Mutations in a nanobody designed against an HTH crp-type domain-containing protein

The target is an HTH crp-type domain-containing protein from Eubacteriales.

Target sequence: MLNIVSMKNISLTQKIEFTSKRTTREKLLAYLATEAKKSGSSHFCIPFNRQELADYLSVERSAMSAELSKLRDDGVLKFHKNQFDLL

Starting nanobody (VHH), numbered sequentially rather than by an antibody scheme: QVQLVESGGGLVQVGGSLRLSCVVSGSIGIIIKEGWYRQAPGKRREMVADILSETLIEYAGSVKGRFTISRDNAKKTSYLQMNNVKPEDTGVYYCRLLAGGPYWGQGTQVTVSS

Folding the sequences together gives this model.
Amino acid sequence: MLNIVSMKNISLTQKIEFTSKRTTREKLLAYLATEAKKSGSSHFCIPFNRQELADYLSVERSAMSAELSKLRDDGVLKFHKNQFDLL
Amino acid sequence: QVQLVESGGGLVQVGGSLRLSCVVSGSIGIIIKEGWYRQAPGKRREMVADILSETLIEYAGSVKGRFTISRDNAKKTSYLQMNNVKPEDTGVYYCRLLAGGPYWGQGTQVTVSS
């Protein structure tokens, strides 16, 4: 059975750019910056839950969750569920 | 290591103009936000102007229409053009960069005199 998982309308160029980043932190920030730009706001929602985002970025979920917590603690961003604020 | 160096601060008369510069050096990665903050004596540091993802500009209400932020990507420099300055614009101005993490300059003093 073909299960077509829509990754929303993320272009191949964005995908290549994200996978070329070396660290989980860099991948997260590059992705979130792109979504902020698309939304036109520092406050925005993303089309992924945490597992979907980890899969999209090709990172382990636990590593991604830890890095999100570090980014929050460093004052880089806030988040709740799929809502993000770039500080 | 990323370093931010502000320059262009100094004494300016009420109603005058001053241009601040922030030169960024080091390996930066993707810039998420860059902007200018200020801190008056005894007050908290406040946002003055921000550029989000190189396109969206936001100003504090108190400076909108008087201050302009811009960027020269080739020089890795951001500018804050301060026009029609008021006494309440006195403070230390910091450039700030959000990239792989938050980075701050050391600040440049702006003093508005009558």

All structures and binding outcomes described here are computed predictions, not measurements.

The first candidate carries S53->N in CDR2, where the serine hydrogen-bonds to the backbone of target A33 and lies against target K37. The mutation is predicted to be deleterious. No reliable pose emerges, so a poor fit of the larger, polar amide against the target helix is only a conjecture.

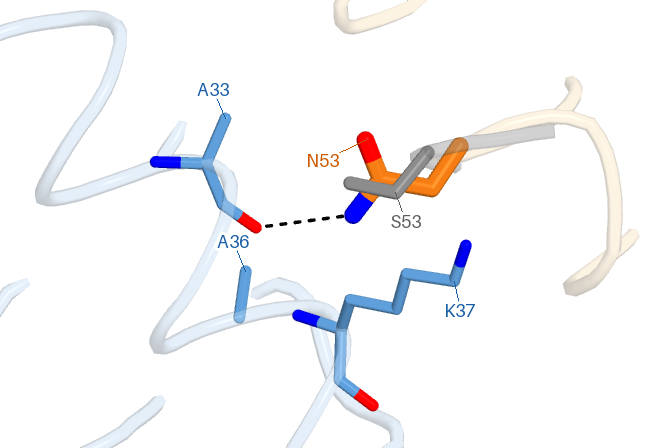
S53->N beside target A33, A36 and K37, with the old side chain gray, the new one orange and target residues blue. The close-ups each come from a single predicted structure, whose polar contacts are dashed; a bond that most other predictions lack is treated as absent in the text.

R96->L + A99->L alters CDR3, where R96 hydrogen-bonds to the backbone of target L87 and A99 grazes target L29. By the model, this candidate is less likely to bind than the starting sequence. Its placement on the target is uncertain, and the two mutations' effects cannot be separated here.

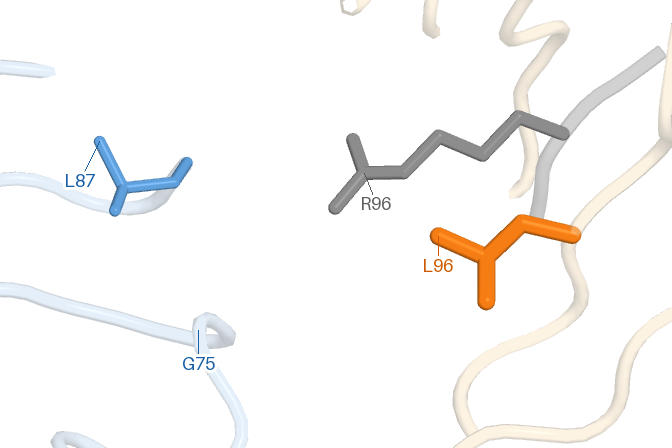
R96->L with target G75 and L87.

T55->Y replaces a CDR2 threonine that rests against target K37. The prediction is deleterious, and the starting design remains the parent sequence. The aromatic ring may be too bulky here, although there is no dependable pose to show it.

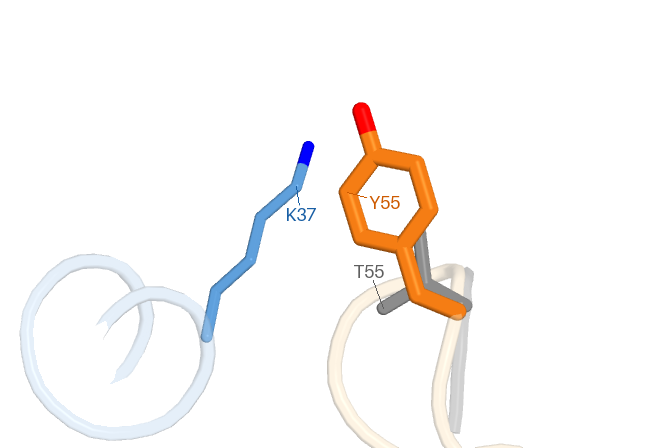
T55->Y near target K37, with the variant laid onto the earlier design's pose.

In I30->V + G100->D, the CDR1 isoleucine contacts target A30, and the CDR3 glycine bonds through its backbone to target R25. The pair is predicted to be strongly beneficial and enters the parent sequence. V30 meets both target L29 and A30, D100 keeps the backbone hydrogen bond, and binder L98 gains contact with target L87. The smaller valine may seat better on the helix, and aspartate may complement the arginine's positive charge, but neither mutation can be credited alone.

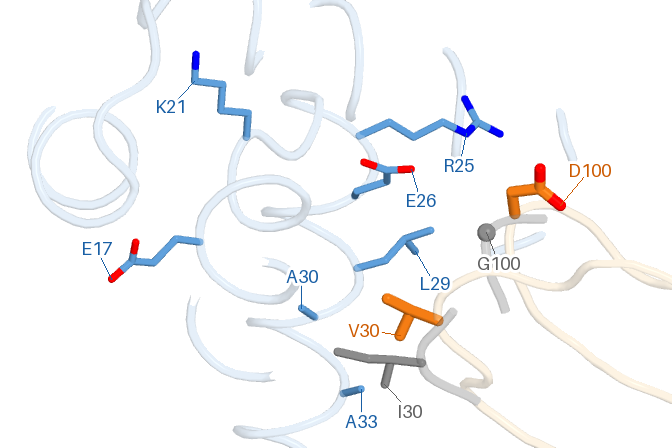
I30->V + G100->D with target residues including R25, E26, L29 and A30.

I32->Y changes a CDR1 residue that touches target L86 in the parent sequence. The model makes binding less likely. Tyrosine lies instead against target L29, A30 and A33, while binder V30 loses both its contacts. At target S42, binder L52 and E58 gain contacts and binder K33 loses a hydrogen bond. The large ring plausibly displaces V30 from the helix.

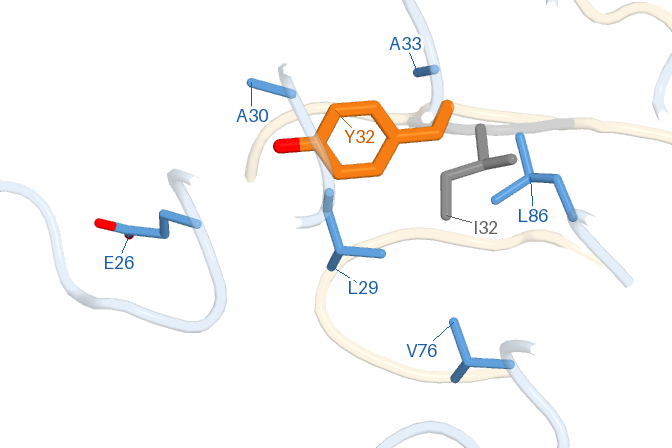
I32->Y with target residues including L29, A30, A33 and L86.

L52->I + L98->Y exchanges two leucines, the first lying against target A36 and S41, the second against target V76 and L87. A strongly deleterious effect is predicted. With no trustworthy pose, the cause could be altered branching at position 52, aromatic bulk at position 98, or both.

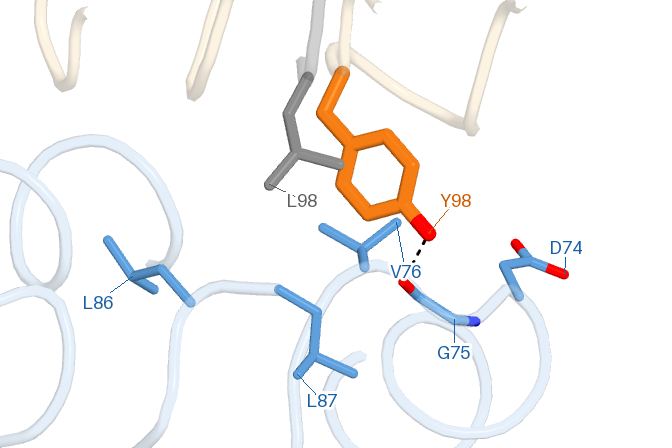
L98->Y with target residues including V76, L86 and L87.

I32->L substitutes an isomer for the isoleucine that contacts target L86. This candidate is more likely to bind, by the model, and becomes the parent sequence. Leucine retains target L86 and adds target L29 and A33. CDR2 gains contact with target S42 but gives up contacts with target A33 and A36 and the one between T55 and target K37. Branching farther from the backbone may let leucine bridge the hydrophobic surfaces of helix and strand without tyrosine's bulk.

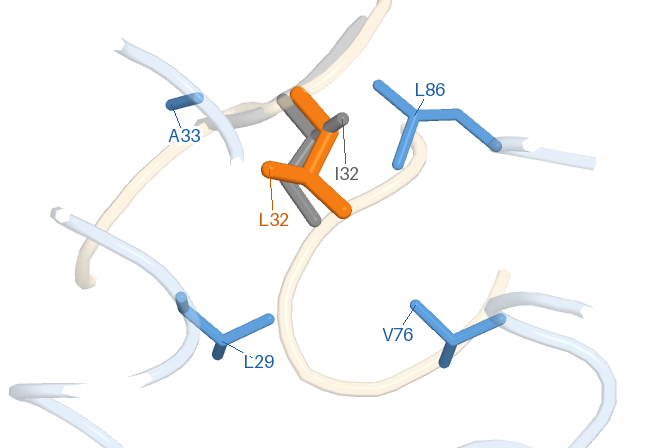
I32->L with target L29, A33, V76 and L86.

R96->L, now on its own, removes the arginine that hydrogen-bonds to the backbone of target L87. It is predicted to be neutral and is not kept. Leucine rests against that same residue, and binder K33 moves its hydrogen bond from the backbone of target L86 to that of L87. These replacements may offset the lost arginine bond.

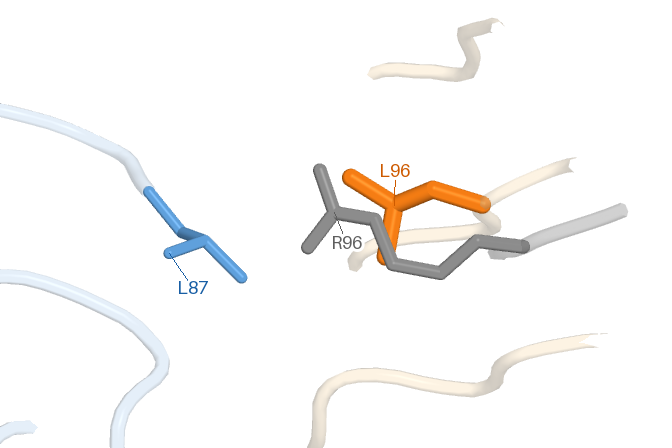
R96->L beside target L87.

L98->F replaces the CDR3 leucine now nestled against target V76, L86 and L87. By the model, binding becomes far less likely. The pose is too uncertain to supply contacts, but the result, alongside the earlier tyrosine candidate, suggests that this hydrophobic site does not accommodate an aromatic ring.

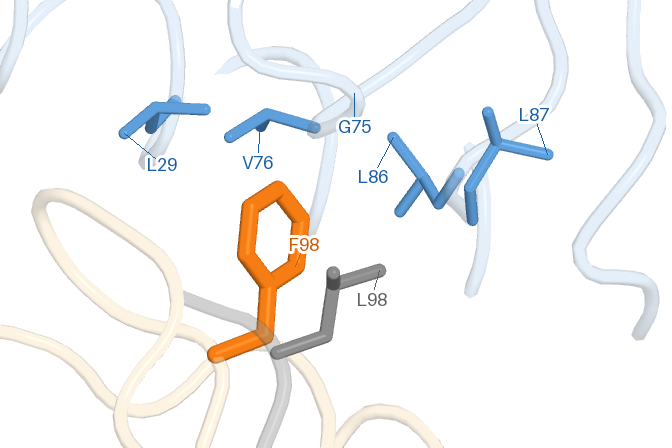
L98->F with target residues including V76, L86 and L87.

G101->E adds an acidic side chain to a CDR3 position that only brushes target V76. The predicted effect is neutral, so the parent sequence stands. Glutamate makes the same marginal contact, probably leaving its charge in solvent.

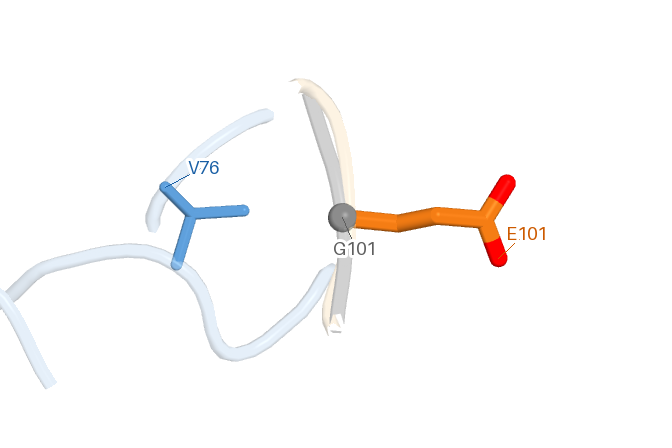
G101->E beside target V76.

A99->W enlarges a residue that makes only glancing contact with target L29 and V76. The mutation is predicted to be deleterious. Tryptophan engages them no more closely. Although CDR2 regains some contacts, binder V30 and L32 both lose target L29, and binder K33 loses its bond to target S42. The indole may disturb the seating of CDR1 while contributing little itself.

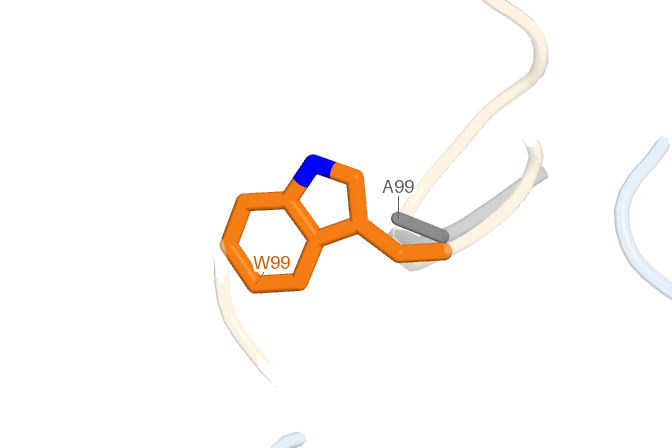
A99->W, with no target residue close enough to be drawn.

In L56->S + P102->Y, the CDR2 leucine lies on target G40 and the CDR3 proline skims target D74 and V76. The model finds this candidate less likely to bind. Serine nevertheless hydrogen-bonds to the backbone of target G40, while tyrosine contacts target G75 and bonds to the backbone of target L87. These gains do not explain the result; losing proline's restraint on the loop is one possibility.

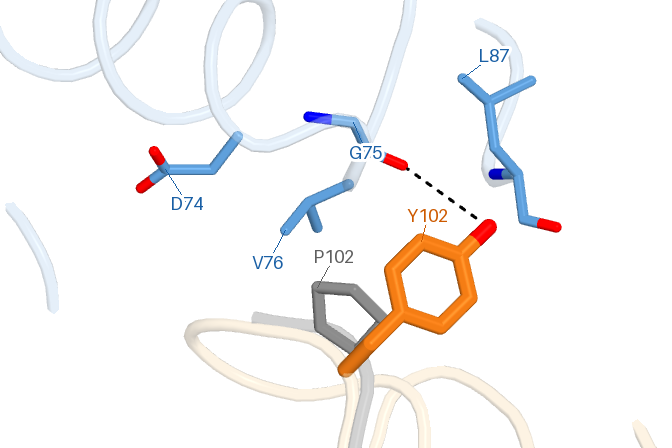
P102->Y with target D74, G75, V76 and L87.

L52->D + L56->A replaces the CDR2 leucines that touch target S42 and G40, respectively. Together they are predicted to be deleterious. Alanine still meets target G40, but aspartate scarcely reaches target S42, to which binder K33 loses its hydrogen bond. Trading nonpolar contact for a charge at position 52 may be the cost, though that mutation is not isolated.

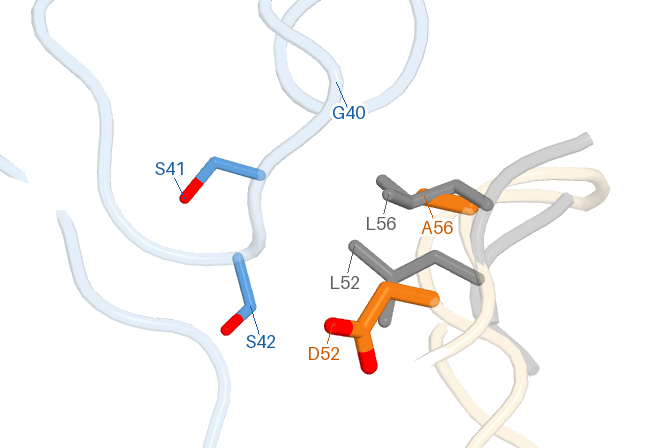
L52->D + L56->A with target G40, S41 and S42.

L52->T + A99->V changes the leucine on target S42 and the alanine at the fringe of target L29 and V76. Binding is much less likely, by the model. Both new residues keep those contacts, and CDR2 adds others, but binder K33 loses its hydrogen bonds to target S42 and the backbone of target L86. Either beta-branched side chain could be shifting the nanobody enough to unseat that lysine.

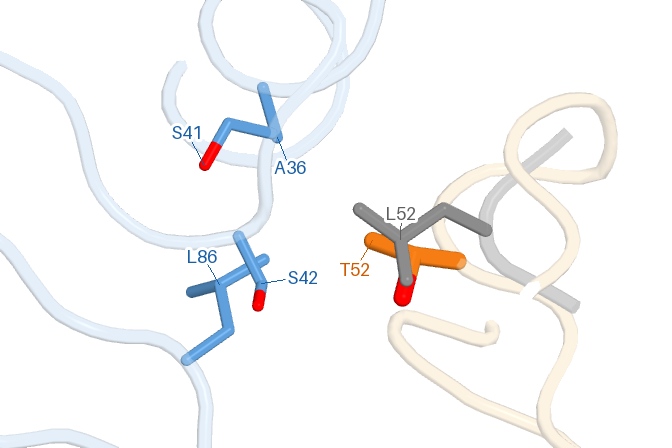
L52->T with target A36, S41, S42 and L86.

S53->V replaces a serine that, in the parent sequence, touches target K37 without hydrogen-bonding to target A33. The mutation is predicted to be beneficial and is carried forward. Valine contacts target A33, A36 and K37, and binder T55 returns to target K37, although binder L32 loses target L29 and binder K33 its bond to target S42. Two alanines and a lysine's aliphatic stem offer a nonpolar patch, which probably suits valine better than serine or asparagine.

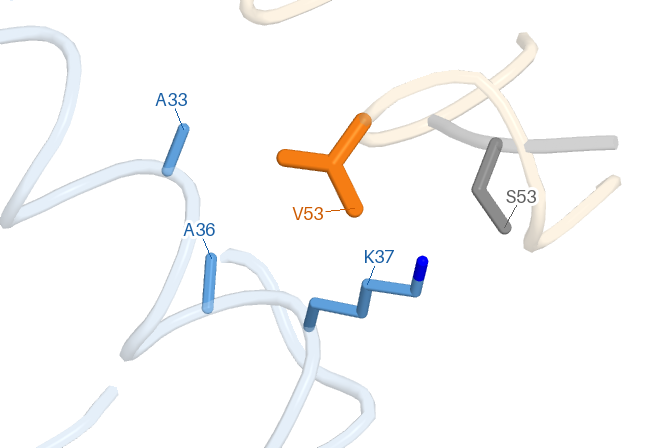
S53->V with target A33, A36 and K37, the old binder laid onto the new pose.

D100->W alters the residue whose backbone hydrogen-bonds to target R25. A deleterious effect is predicted. The bond survives and tryptophan adds contact with the arginine, so the contacts alone do not account for the outcome. A small acidic group may suit this positively charged neighbor better than a large ring.

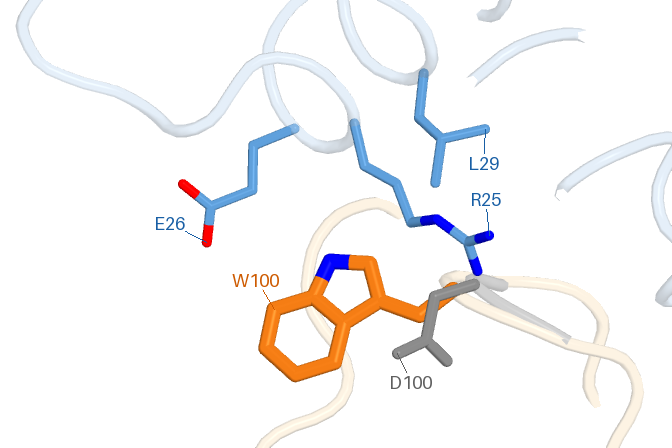
D100->W with target R25, E26 and L29.

G101->T replaces the glycine at the edge of target V76. The candidate is about as likely to bind as the parent sequence, by the model, and is not adopted. Threonine only grazes target D74 and V76, while binder P102 gains target G75 and binder T55 loses target K37. As with glutamate, the position appears peripheral.

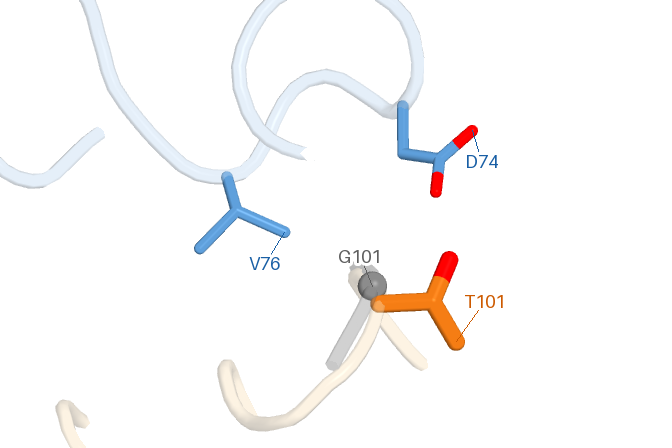
G101->T with target D74 and V76.

L56->V shortens a side chain that now scarcely reaches target G40. The prediction is neutral, and leucine stays. Valine sits more closely against the glycine, but this small contact seems to add little.

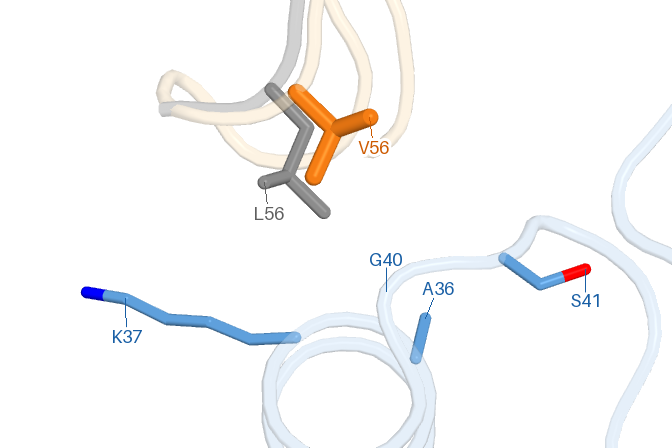
L56->V with target A36, K37, G40 and S41.

L98->I moves the branch point of the side chain lying against target V76 and L87. It is predicted to be deleterious and is not kept. Isoleucine holds target V76 but loses L87, suggesting that leucine's shape matters here as well as its hydrophobicity.

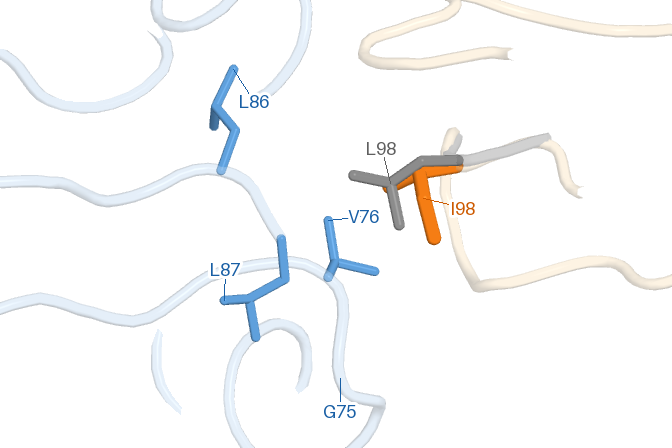
L98->I with target G75, V76, L86 and L87.

The best design carries I30->V + I32->L + S53->V + G100->D. By the model, it is far more likely to bind than the starting sequence, and its interface is predicted with confidence.

Final sequence: QVQLVESGGGLVQVGGSLRLSCVVSGSIGVILKEGWYRQAPGKRREMVADILVETLIEYAGSVKGRFTISRDNAKKTSYLQMNNVKPEDTGVYYCRLLADGPYWGQGTQVTVSS

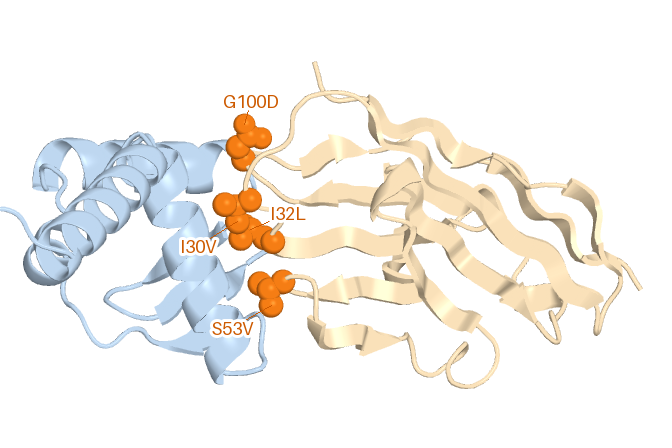
The final complex, with the target pale blue, the binder pale orange and side chains that differ from the start as orange spheres.

The predictions favor modest aliphatic side chains along the target helix and the neighboring strand: V30 on target L29 and A30, L32 between target A33 and L86, and V53 on target A33, A36 and K37, with T55 alongside. They favor leucine at binder position 98, against target V76 and L87, and probably at position 52, against target S41 and S42, although every mutation there has a partner.

Hydrogen bonds complete the modelled interface. Binder K33 and R96 reach the backbones of target L86 and L87, though leucine substitutes neutrally at 96, and the backbone of D100 meets target R25. Aspartate is preferred to tryptophan there, but its share of the gain made with V30 is unknown. Binder position 101 tolerates glutamate or threonine, and position 56 tolerates valine. The predictions argue against aromatic residues at binder positions 32, 55, 98, 99 and 100, asparagine at 53 and isoleucine at 98.